User: The target is a phasin family protein from Hufsiella arboris: MAILNVSDLLNTMLGAAKESAAEKWPVMKDLATLSFKNISQNLVQIELMKLKGTITEEQSKLLIEMQKNAFKMMLLAQETVGLLIVEHTLNAALDAVRAVVNTAVGWTII
The starting binder is an antibody Fv: VH: QVQLVQSGAEVKKPGASVKVSCKASGYNLRYGIFNWVRQAPGQGLEWMGNIQLGGDYINYNEKFKNRVTMTRDTSTSTVYMELSSLRSEDTAVYYCARGLLASRGYWGQGTLVTVSS VL: DIVMTQSPDSLAVSLGERATINCKSSQSLLYEEVDADYLTWYQQKPGQPPKLLIYWADIRASGVPDRFSGSGSGTDFTLTISSLQAEDVAVYYCQNYYDSTATFGGGTKVEIK

Co-folded model of the target and the binder:
């Protein structure tokens, strides 16, 4: 059984994001860190709400899509990087935690 | 699932160093965070620190930070814990564990380090 | 570092009776954004690594019998075994996992009286 921890998720995603963004990471780091913290908190919230029976799989997927869109909007608003790098960075971060998250929650939410 | 296999038991003299390895297999290993925990005979569990396999995150328990060094080799999915200036009270079983998971499949089998004069 | 203090150090309880173990942290373990406490309870038998019993202070791990329950919030936490069984003889540890740290309490040895 996997237990989700906000800091563990955040640091795992940051490792993957830094590698993916490469030389662009310094200009993305602050806002990406803020966004990944929010995503990590939402993933833990989804686990807790599922355990309490207060969220559905469809609601969880919608919340995650909203967070992914917020990440893209926040990073593009800086006007320092393009959509392709922003999407690759987000996808690398989510890939790094995908199996742990989906196993812990018991749904395929990312 | 994750499996963690540790190096074998070691006998050391006071003042020496020991380096324990932990080889991981399974999914989501590349950026995973691995903990080192020790347990002296008849004593409780003591967290020593953690290290990220494929990233920059390392966090040491303040008690050990001047004597412990954690390293990794991403090509072999292996993390290491080296404890220097060994004392008799460092005699313990040293465990690695993936994240904060406590299932037996997420803890290594343990490595006994005996420090004796 | 967050210091975890358990009490008592050992506890002798008759079969079928209630065992109560307390854990206190030096800082609040409540993560307000998710309204839950970063506190786990483990059971350890000789020669074995620890086994997870409770996480988020009060959620039983899969396969853990109903007689185990966790309670508390903030800095004060309790593990209760409602009706002690022979197989529950073990050492019990609380652990915080706030901010990716993993400090443990000193442990409570539970024995049959």
């Amino acid at each position: 059984m996997a237990i989700l921890n906000v800091s563990d998720l955040l640091n795992t995603m940051l490792g993957a994001a830094k590698e993916s963004a490469a030389e662009k990471w310094p200009v993305m780091k602050d806002l990406a860190t803020l966004s990944f913290k929010n995503i990590s908190q939402n993933l833990v919230q989804i686990e807790l709400m599922k355990l309490k029976g207060t969220i559905t799989e469809e609601q969880s997927k919608l919340l995650i899509e909203m967070q992914k869109n917020a990440f893209k909007m926040m990073l593009l608003a800086q006007e320092t990087v393009g959509l392709l790098i922003v999407e690759h960075t987000l996808n690398a971060a989510l890939d790094a935690v995908r199996a742990v998250v989906n196993t812990a929650v018991g749904w395929t939410i990312i | 699932q994750v499996q963690l296999v540790q190096s074998g038991a070691e006998v050391k003299k006071p003042g020496a160093s020991v380096k324990v390895s932990c080889k991981a297999s399974g999914y989501n290993l590349r950026y995973g965070i691995f903990n080192w925990v020790r347990q002296a005979p008849g004593q409780g569990l003591e967290w020593m620190g953690n290290i990220q396999l494929g990233g920059d995150y390392i966090n040491y328990n303040e008690k050990f930070k001047n004597r412990v060094t954690m390293t990794r080799d991403t090509s072999t999915s292996t993390v290491y814990m080296e404890l220097s200036s060994l004392r008799s009270e460092d005699t313990a079983v040293y465990y690695c564990a993936r994240g904060l998971l406590a299932s037996r499949g997420y803890w290594g089998q343990g490595t006994l380090v005996t420090v004796s004069s | 570092d967050i210091v975890m203090t358990q009490s008592p150090d050992s506890l002798a309880v008759s079969l079928g009776e209630r065992a109560t173990i307390n854990c206190k942290s030096s800082q609040s373990l409540l993560y307000e954004e998710v309204d839950a406490d970063y506190l786990t309870w483990y059971q350890q038998k000789p020669g074995q690594p620890p086994k997870l019993l409770i996480y988020w202070a009060d959620i039983r791990a899969s396969g853990v019998p109903d007689r185990f329950s966790g309670s508390g919030s903030g800095t004060d936490f309790t593990l209760t075994i409602s009706s002690l069984q022979a197989e529950d003889v073990a050492v019990y540890y609380c652990q915080n996992y706030y901010d990716s740290t993993a400090t443990f309490g000193g442990g409570t040895k539970v024995e049959i009286k």
How does it sit on the target?

Model: All structures and binding changes here are computed, not measured. Numbering is sequential along each chain, with HC for heavy and LC for light.

HC Tyr31 lies against target Thr12, Gly15, Ala16 and Glu19, while HC Arg30 and Asp56 form salt bridges with target Glu19 and Lys18, respectively. HC Tyr27 and Asn28 reach the helix around target Ala99. Both chains meet the target's N-terminal loop, and the LC also covers its helix from Gln41 to Leu51.

User: LC Ile59 rests against target Leu51. What does LC I59D do?

Model: The mutant is predicted to bind far worse. It has no reliable pose, so its contacts are unknown, but a charge beside leucine is probably costly.

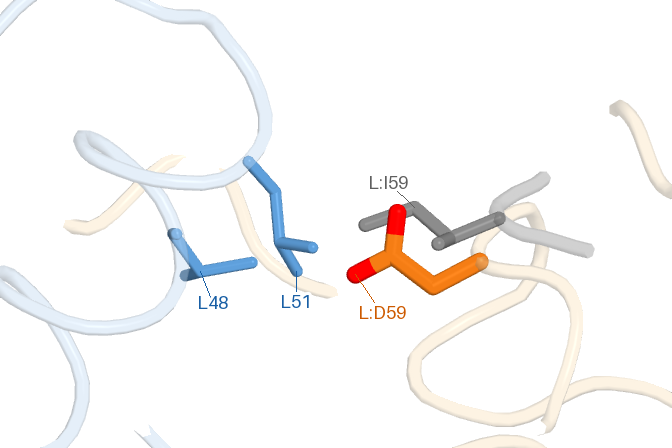
LC I59D is overlaid on the earlier pose near target Leu48 and Leu51, with the old side chain gray, the new orange and target residues blue. These views use one predicted model apiece and draw its polar contacts as dashes; the text follows the consensus of the predictions, so the two can differ.

User: And LC Y38Q? That tyrosine contacts target Asn5 and hydrogen-bonds to the Val6 backbone.

Model: The modelled interface improves, making this the best design so far. Gln38 only grazes Asn5, but HC Tyr57 and LC Tyr55 gain hydrogen bonds to target Ser7 and Glu47, respectively. Less bulk may let the surrounding residues settle differently.

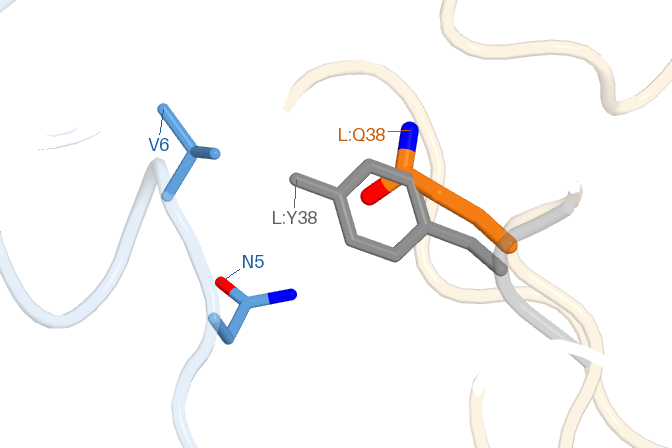
LC Y38Q is shown with target Asn5 and Val6.

User: LC Tyr31 touches target Val6 and hydrogen-bonds to Gln41. How about LC Y31D?

Model: Predicted binding is worse. The aspartate just brushes Val6 and misses Gln41, probably because it lacks the ring's reach.

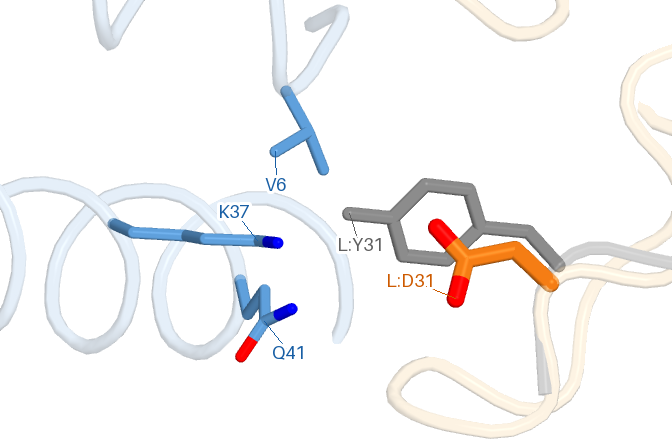
LC Y31D appears beside target Val6, Lys37 and Gln41.

User: What about HC L100D + LC S62E + LC Y97W?

Model: Beforehand, LC Tyr97 and the HC Leu100 backbone hydrogen-bond to target Asp8, Tyr97 touches target Asn5, and LC Ser62 meets target Met1. The modelled interface deteriorates. Glu62 still meets Met1, Trp97 scarcely reaches Asn5, and Asp100 sits close to Asp8. Charge repulsion is plausible, though no swap is isolated.

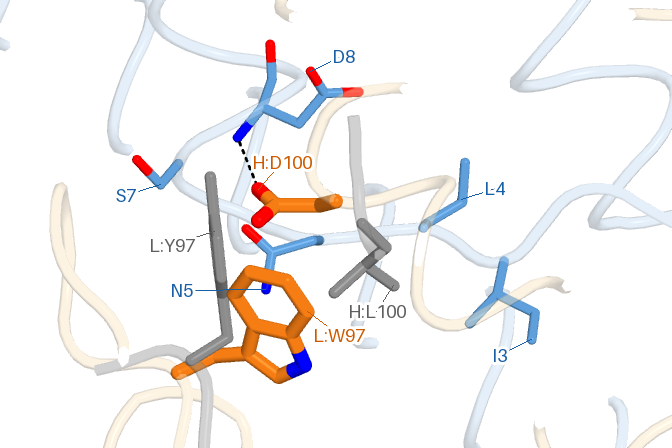
HC L100D + LC Y97W is shown along the target's Ile3 to Asp8 stretch.

User: What if HC D56L replaces the aspartate paired with target Lys18?

Model: This mutant is predicted to bind much worse. Leucine finds no lasting contact, suggesting that the salt bridge matters.

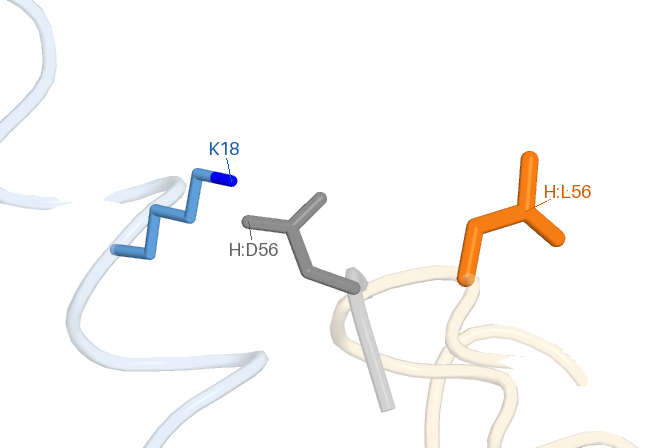
HC D56L is drawn with target Lys18.

User: How does HC Y31F + HC G32A + LC Y31D fare?

Model: HC Tyr31 covers the target helix from Thr12 to Glu19 and hydrogen-bonds to the latter. HC Gly32 has no stable contact, and LC Tyr31 meets target Val6 and Gln41. Predicted binding improves, and all three swaps carry forward. Phe31 keeps the packing without the hydrogen bond, Ala32 grazes Thr12, and Asp31 has no steady partner. HC Tyr27 and Asn28 gain contacts with target Val100 and Ala96. Since LC Y31D alone is unfavorable, the HC pair probably supplies the benefit, perhaps by reseating its loop.

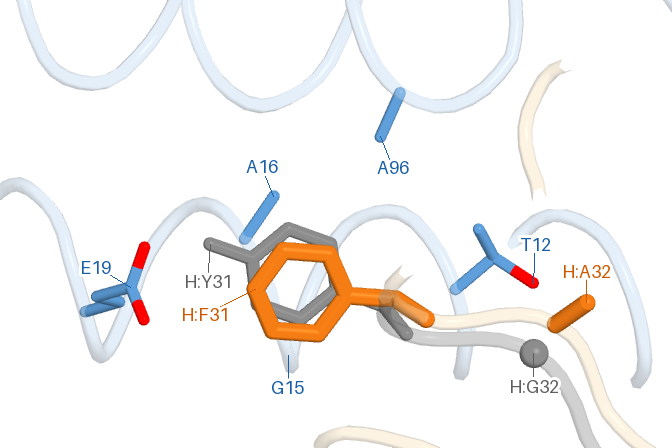
HC Y31F + HC G32A appears with target Thr12, Gly15, Ala16, Glu19 and Ala96.

User: HC Phe31 now covers that Thr12 to Glu19 patch. What happens with HC F31W?

Model: The modelled interface deteriorates sharply. Tryptophan covers the same residues, but HC Asn28 loses contacts with target Ala96, Val97 and Ala99. The larger ring may nudge the loop away from them.

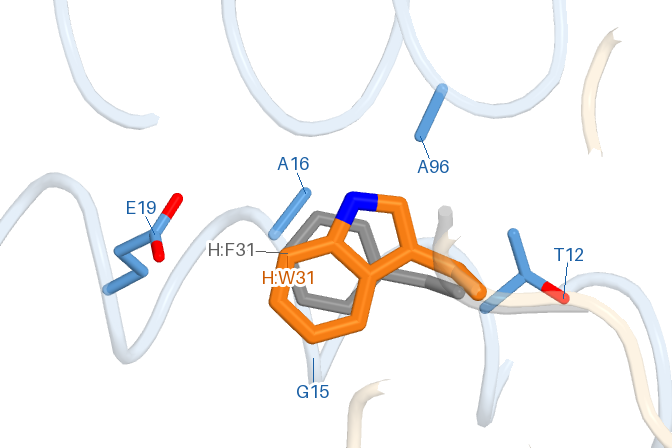
HC F31W is shown against target Thr12, Gly15, Ala16, Glu19 and Ala96.

User: And HC Y27W + HC S103K + HC Y106K?

Model: Tyr27 lies on target Ala99 and Val100, Ser103 hydrogen-bonds to the target Met1 backbone, and Tyr106 touches Met1 and Ala2. The mutant is predicted to bind far worse. Lys103 contacts the target's first three residues, but Trp27 keeps only Ala99, Lys106 has no stable partner, and HC Asn28 loses contacts. Lost packing may be responsible, though the swaps cannot be separated.

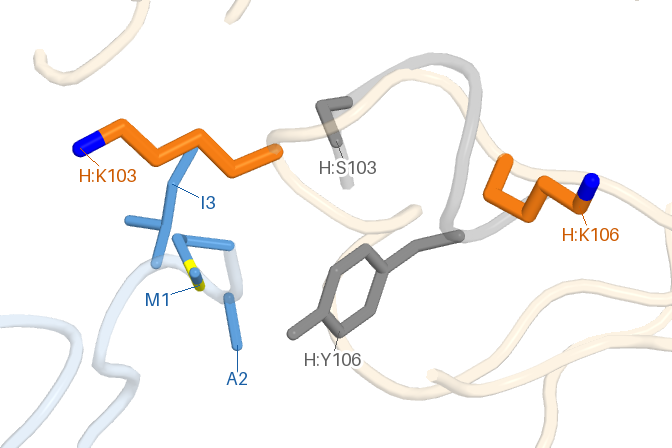
HC S103K + HC Y106K is drawn near target Met1, Ala2 and Ile3.

User: What does HC F31Y + LC D31Y + LC Q38Y do?

Model: HC Phe31 covers its helical patch, LC Asp31 lacks a steady contact, and LC Gln38 grazes target Asn5. With the tyrosines back, predicted binding is worse. They regain hydrogen bonds to target Glu19, Gln41 and Val6, respectively, so the contacts do not explain the result.

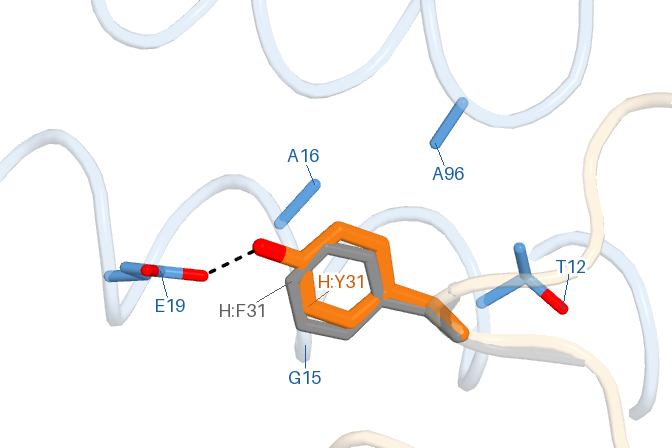
HC F31Y appears with target Thr12, Gly15, Ala16, Glu19 and Ala96.

User: HC Leu101 sits against target Ile3. What about HC L101R?

Model: Binding is predicted to be far worse, and no dependable pose emerges. A long, charged side chain probably suits this hydrophobic contact poorly.

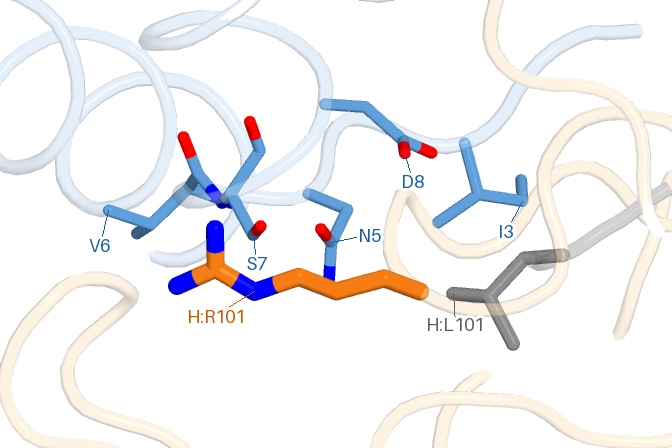
HC L101R is overlaid on the earlier pose near target Ile3 and Asn5 through Asp8.

User: LC Tyr97 now only brushes target Asn5. How does LC Y97S fare?

Model: It is predicted to bind better and becomes the best design so far. The Ser97 backbone hydrogen-bonds to Asn5, which HC Leu100 now touches too. HC Tyr57 and LC Asp31 gain hydrogen bonds to target Asn11 and Gln41, respectively. A small side chain may let the target's loop come closer.

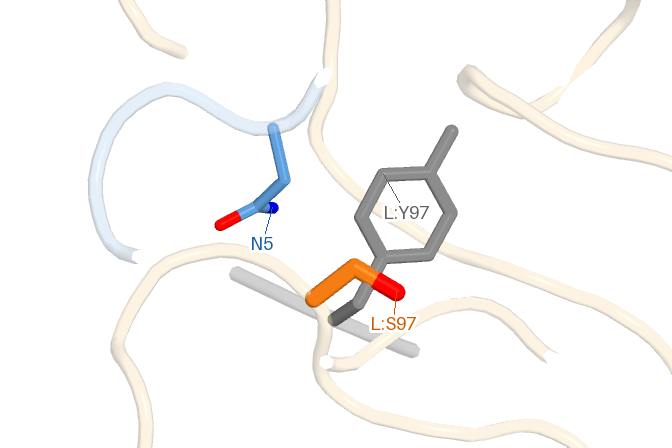
LC Y97S is shown beside target Asn5.

User: What comes of HC Y27Q + HC G99A + LC S100D?

Model: HC Tyr27 rests on target Ala99 and Val100, while HC Gly99 and LC Ser100 skim target Asp8 and Ser7. The modelled interface deteriorates. LC Asp100 hydrogen-bonds to Ser7 and the new alanine still skims Asp8, but Gln27 makes no lasting contact and HC Asn28 loses several. Removing the ring may be the main cost.

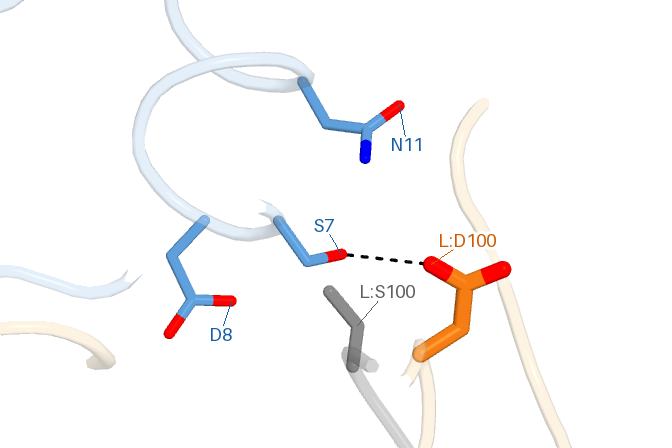
LC S100D is drawn with target Ser7, Asp8 and Asn11.

User: And HC F31Y + HC I33V + LC S97Y?

Model: Phe31 covers its usual patch, Ile33 lies against target Asn11, and the Ser97 backbone bonds to target Asn5. The mutant is predicted to bind much worse. Tyr31 adds hydrogen bonds to target Thr12 and Glu19, but Val33 only grazes target Asp8 and Asn11, and Tyr97 hardly meets Asn5. Loosening at both asparagines may outweigh the added bonds.

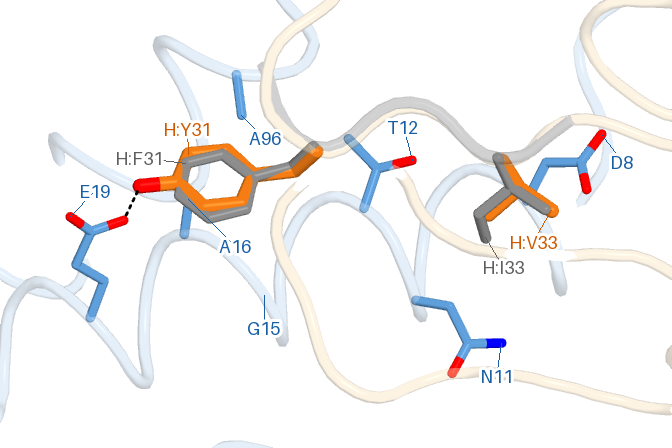
HC F31Y + HC I33V appears with target residues including Asp8, Asn11, Thr12 and Glu19.

User: What about HC R98T + HC S103A + LC A36P? The old residues lightly touch target Val100, Met1 and Leu48, respectively.

Model: The modelled interface deteriorates greatly. Pro36 nestles against target Val44 and Leu48, and Ala103 brushes target Ile3, but Thr98 has no stable contact. HC Asn28 also loses backbone hydrogen bonds to the target, which may matter, though no single swap can be blamed.

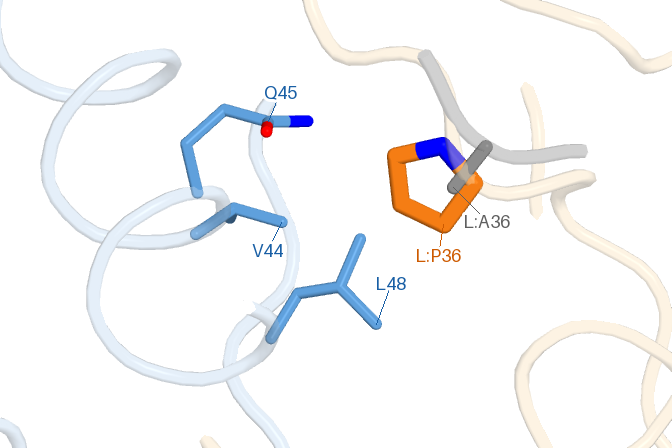
LC A36P is shown near target Val44, Gln45 and Leu48.

User: LC Gln38 grazes target Asn5. What does LC Q38S change?

Model: Predicted binding is about the same, so Gln38 stays. Serine grazes Asn5 too, suggesting that shedding tyrosine's bulk matters more than having glutamine itself.

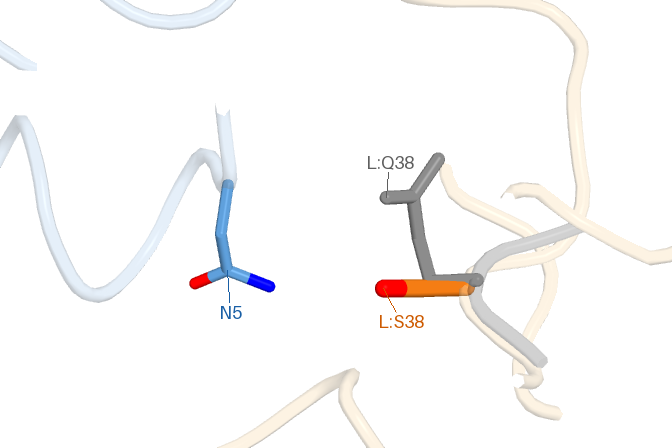
LC Q38S is drawn beside target Asn5.

User: HC Gln52 hydrogen-bonds to the target Asn11 backbone. How about HC Q52H?

Model: This mutant is predicted to bind far worse. Histidine only skims target Asp8, Asn11 and Thr12, and HC Tyr27 loses its packing. The rigid ring probably cannot reproduce glutamine's bonding geometry.

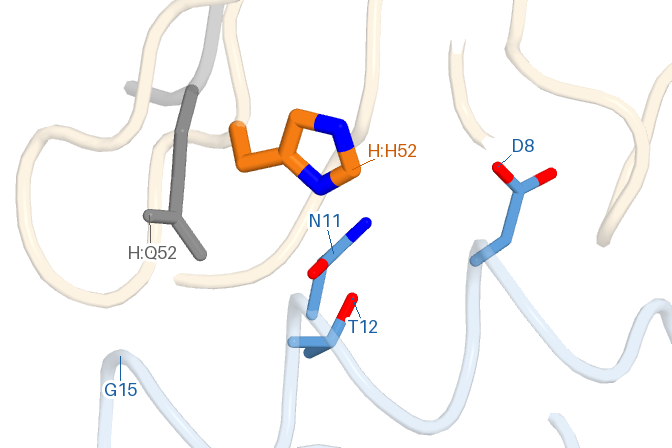
HC Q52H appears with target Asp8, Asn11, Thr12 and Gly15.

User: Which design is best overall, and what does this target want?

Model: The best carries HC Y31F + HC G32A + LC Y31D + LC Y38Q + LC Y97S. It is predicted to bind far better than the start, with a confidently modelled interface.
Its sequence is: VH: QVQLVQSGAEVKKPGASVKVSCKASGYNLRFAIFNWVRQAPGQGLEWMGNIQLGGDYINYNEKFKNRVTMTRDTSTSTVYMELSSLRSEDTAVYYCARGLLASRGYWGQGTLVTVSS VL: DIVMTQSPDSLAVSLGERATINCKSSQSLLDEEVDADQLTWYQQKPGQPPKLLIYWADIRASGVPDRFSGSGSGTDFTLTISSLQAEDVAVYYCQNSYDSTATFGGGTKVEIK

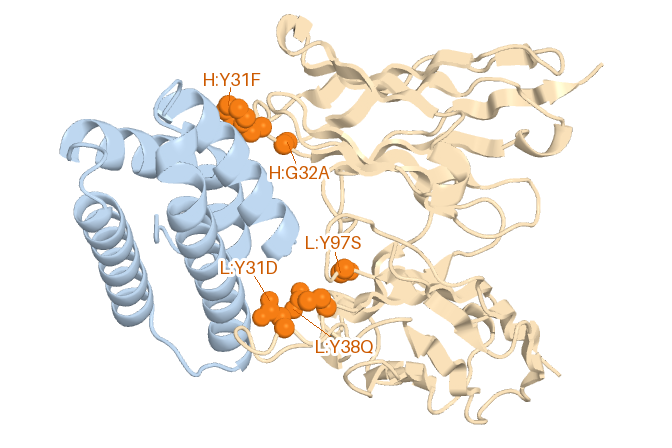
The final complex shows the target in pale blue, the binder in pale orange and the changed side chains as orange spheres.

The predictions favor hydrophobic packing supported by well-placed polar groups. On the HC, that means Phe31 on the helix around target Gly15, with Ala32 next to it, Tyr27 and Asn28 near target Ala99, and Leu101 on target Ile3. They also favor HC Asp56 opposite target Lys18 and HC Gln52 reaching the target Asn11 backbone. On the LC, Val34, Tyr55 and Trp56 cover the target's Gln41 to Leu51 helix, while smaller polar residues at 38 and 97 suit the space near target Asn5.

The predictions argue against aspartate at LC 59, arginine at HC 101, tryptophan at HC 31 and swaps that loosen the contacts of HC Asn28. Extra hydrogen bonds alone do not ensure better predicted binding.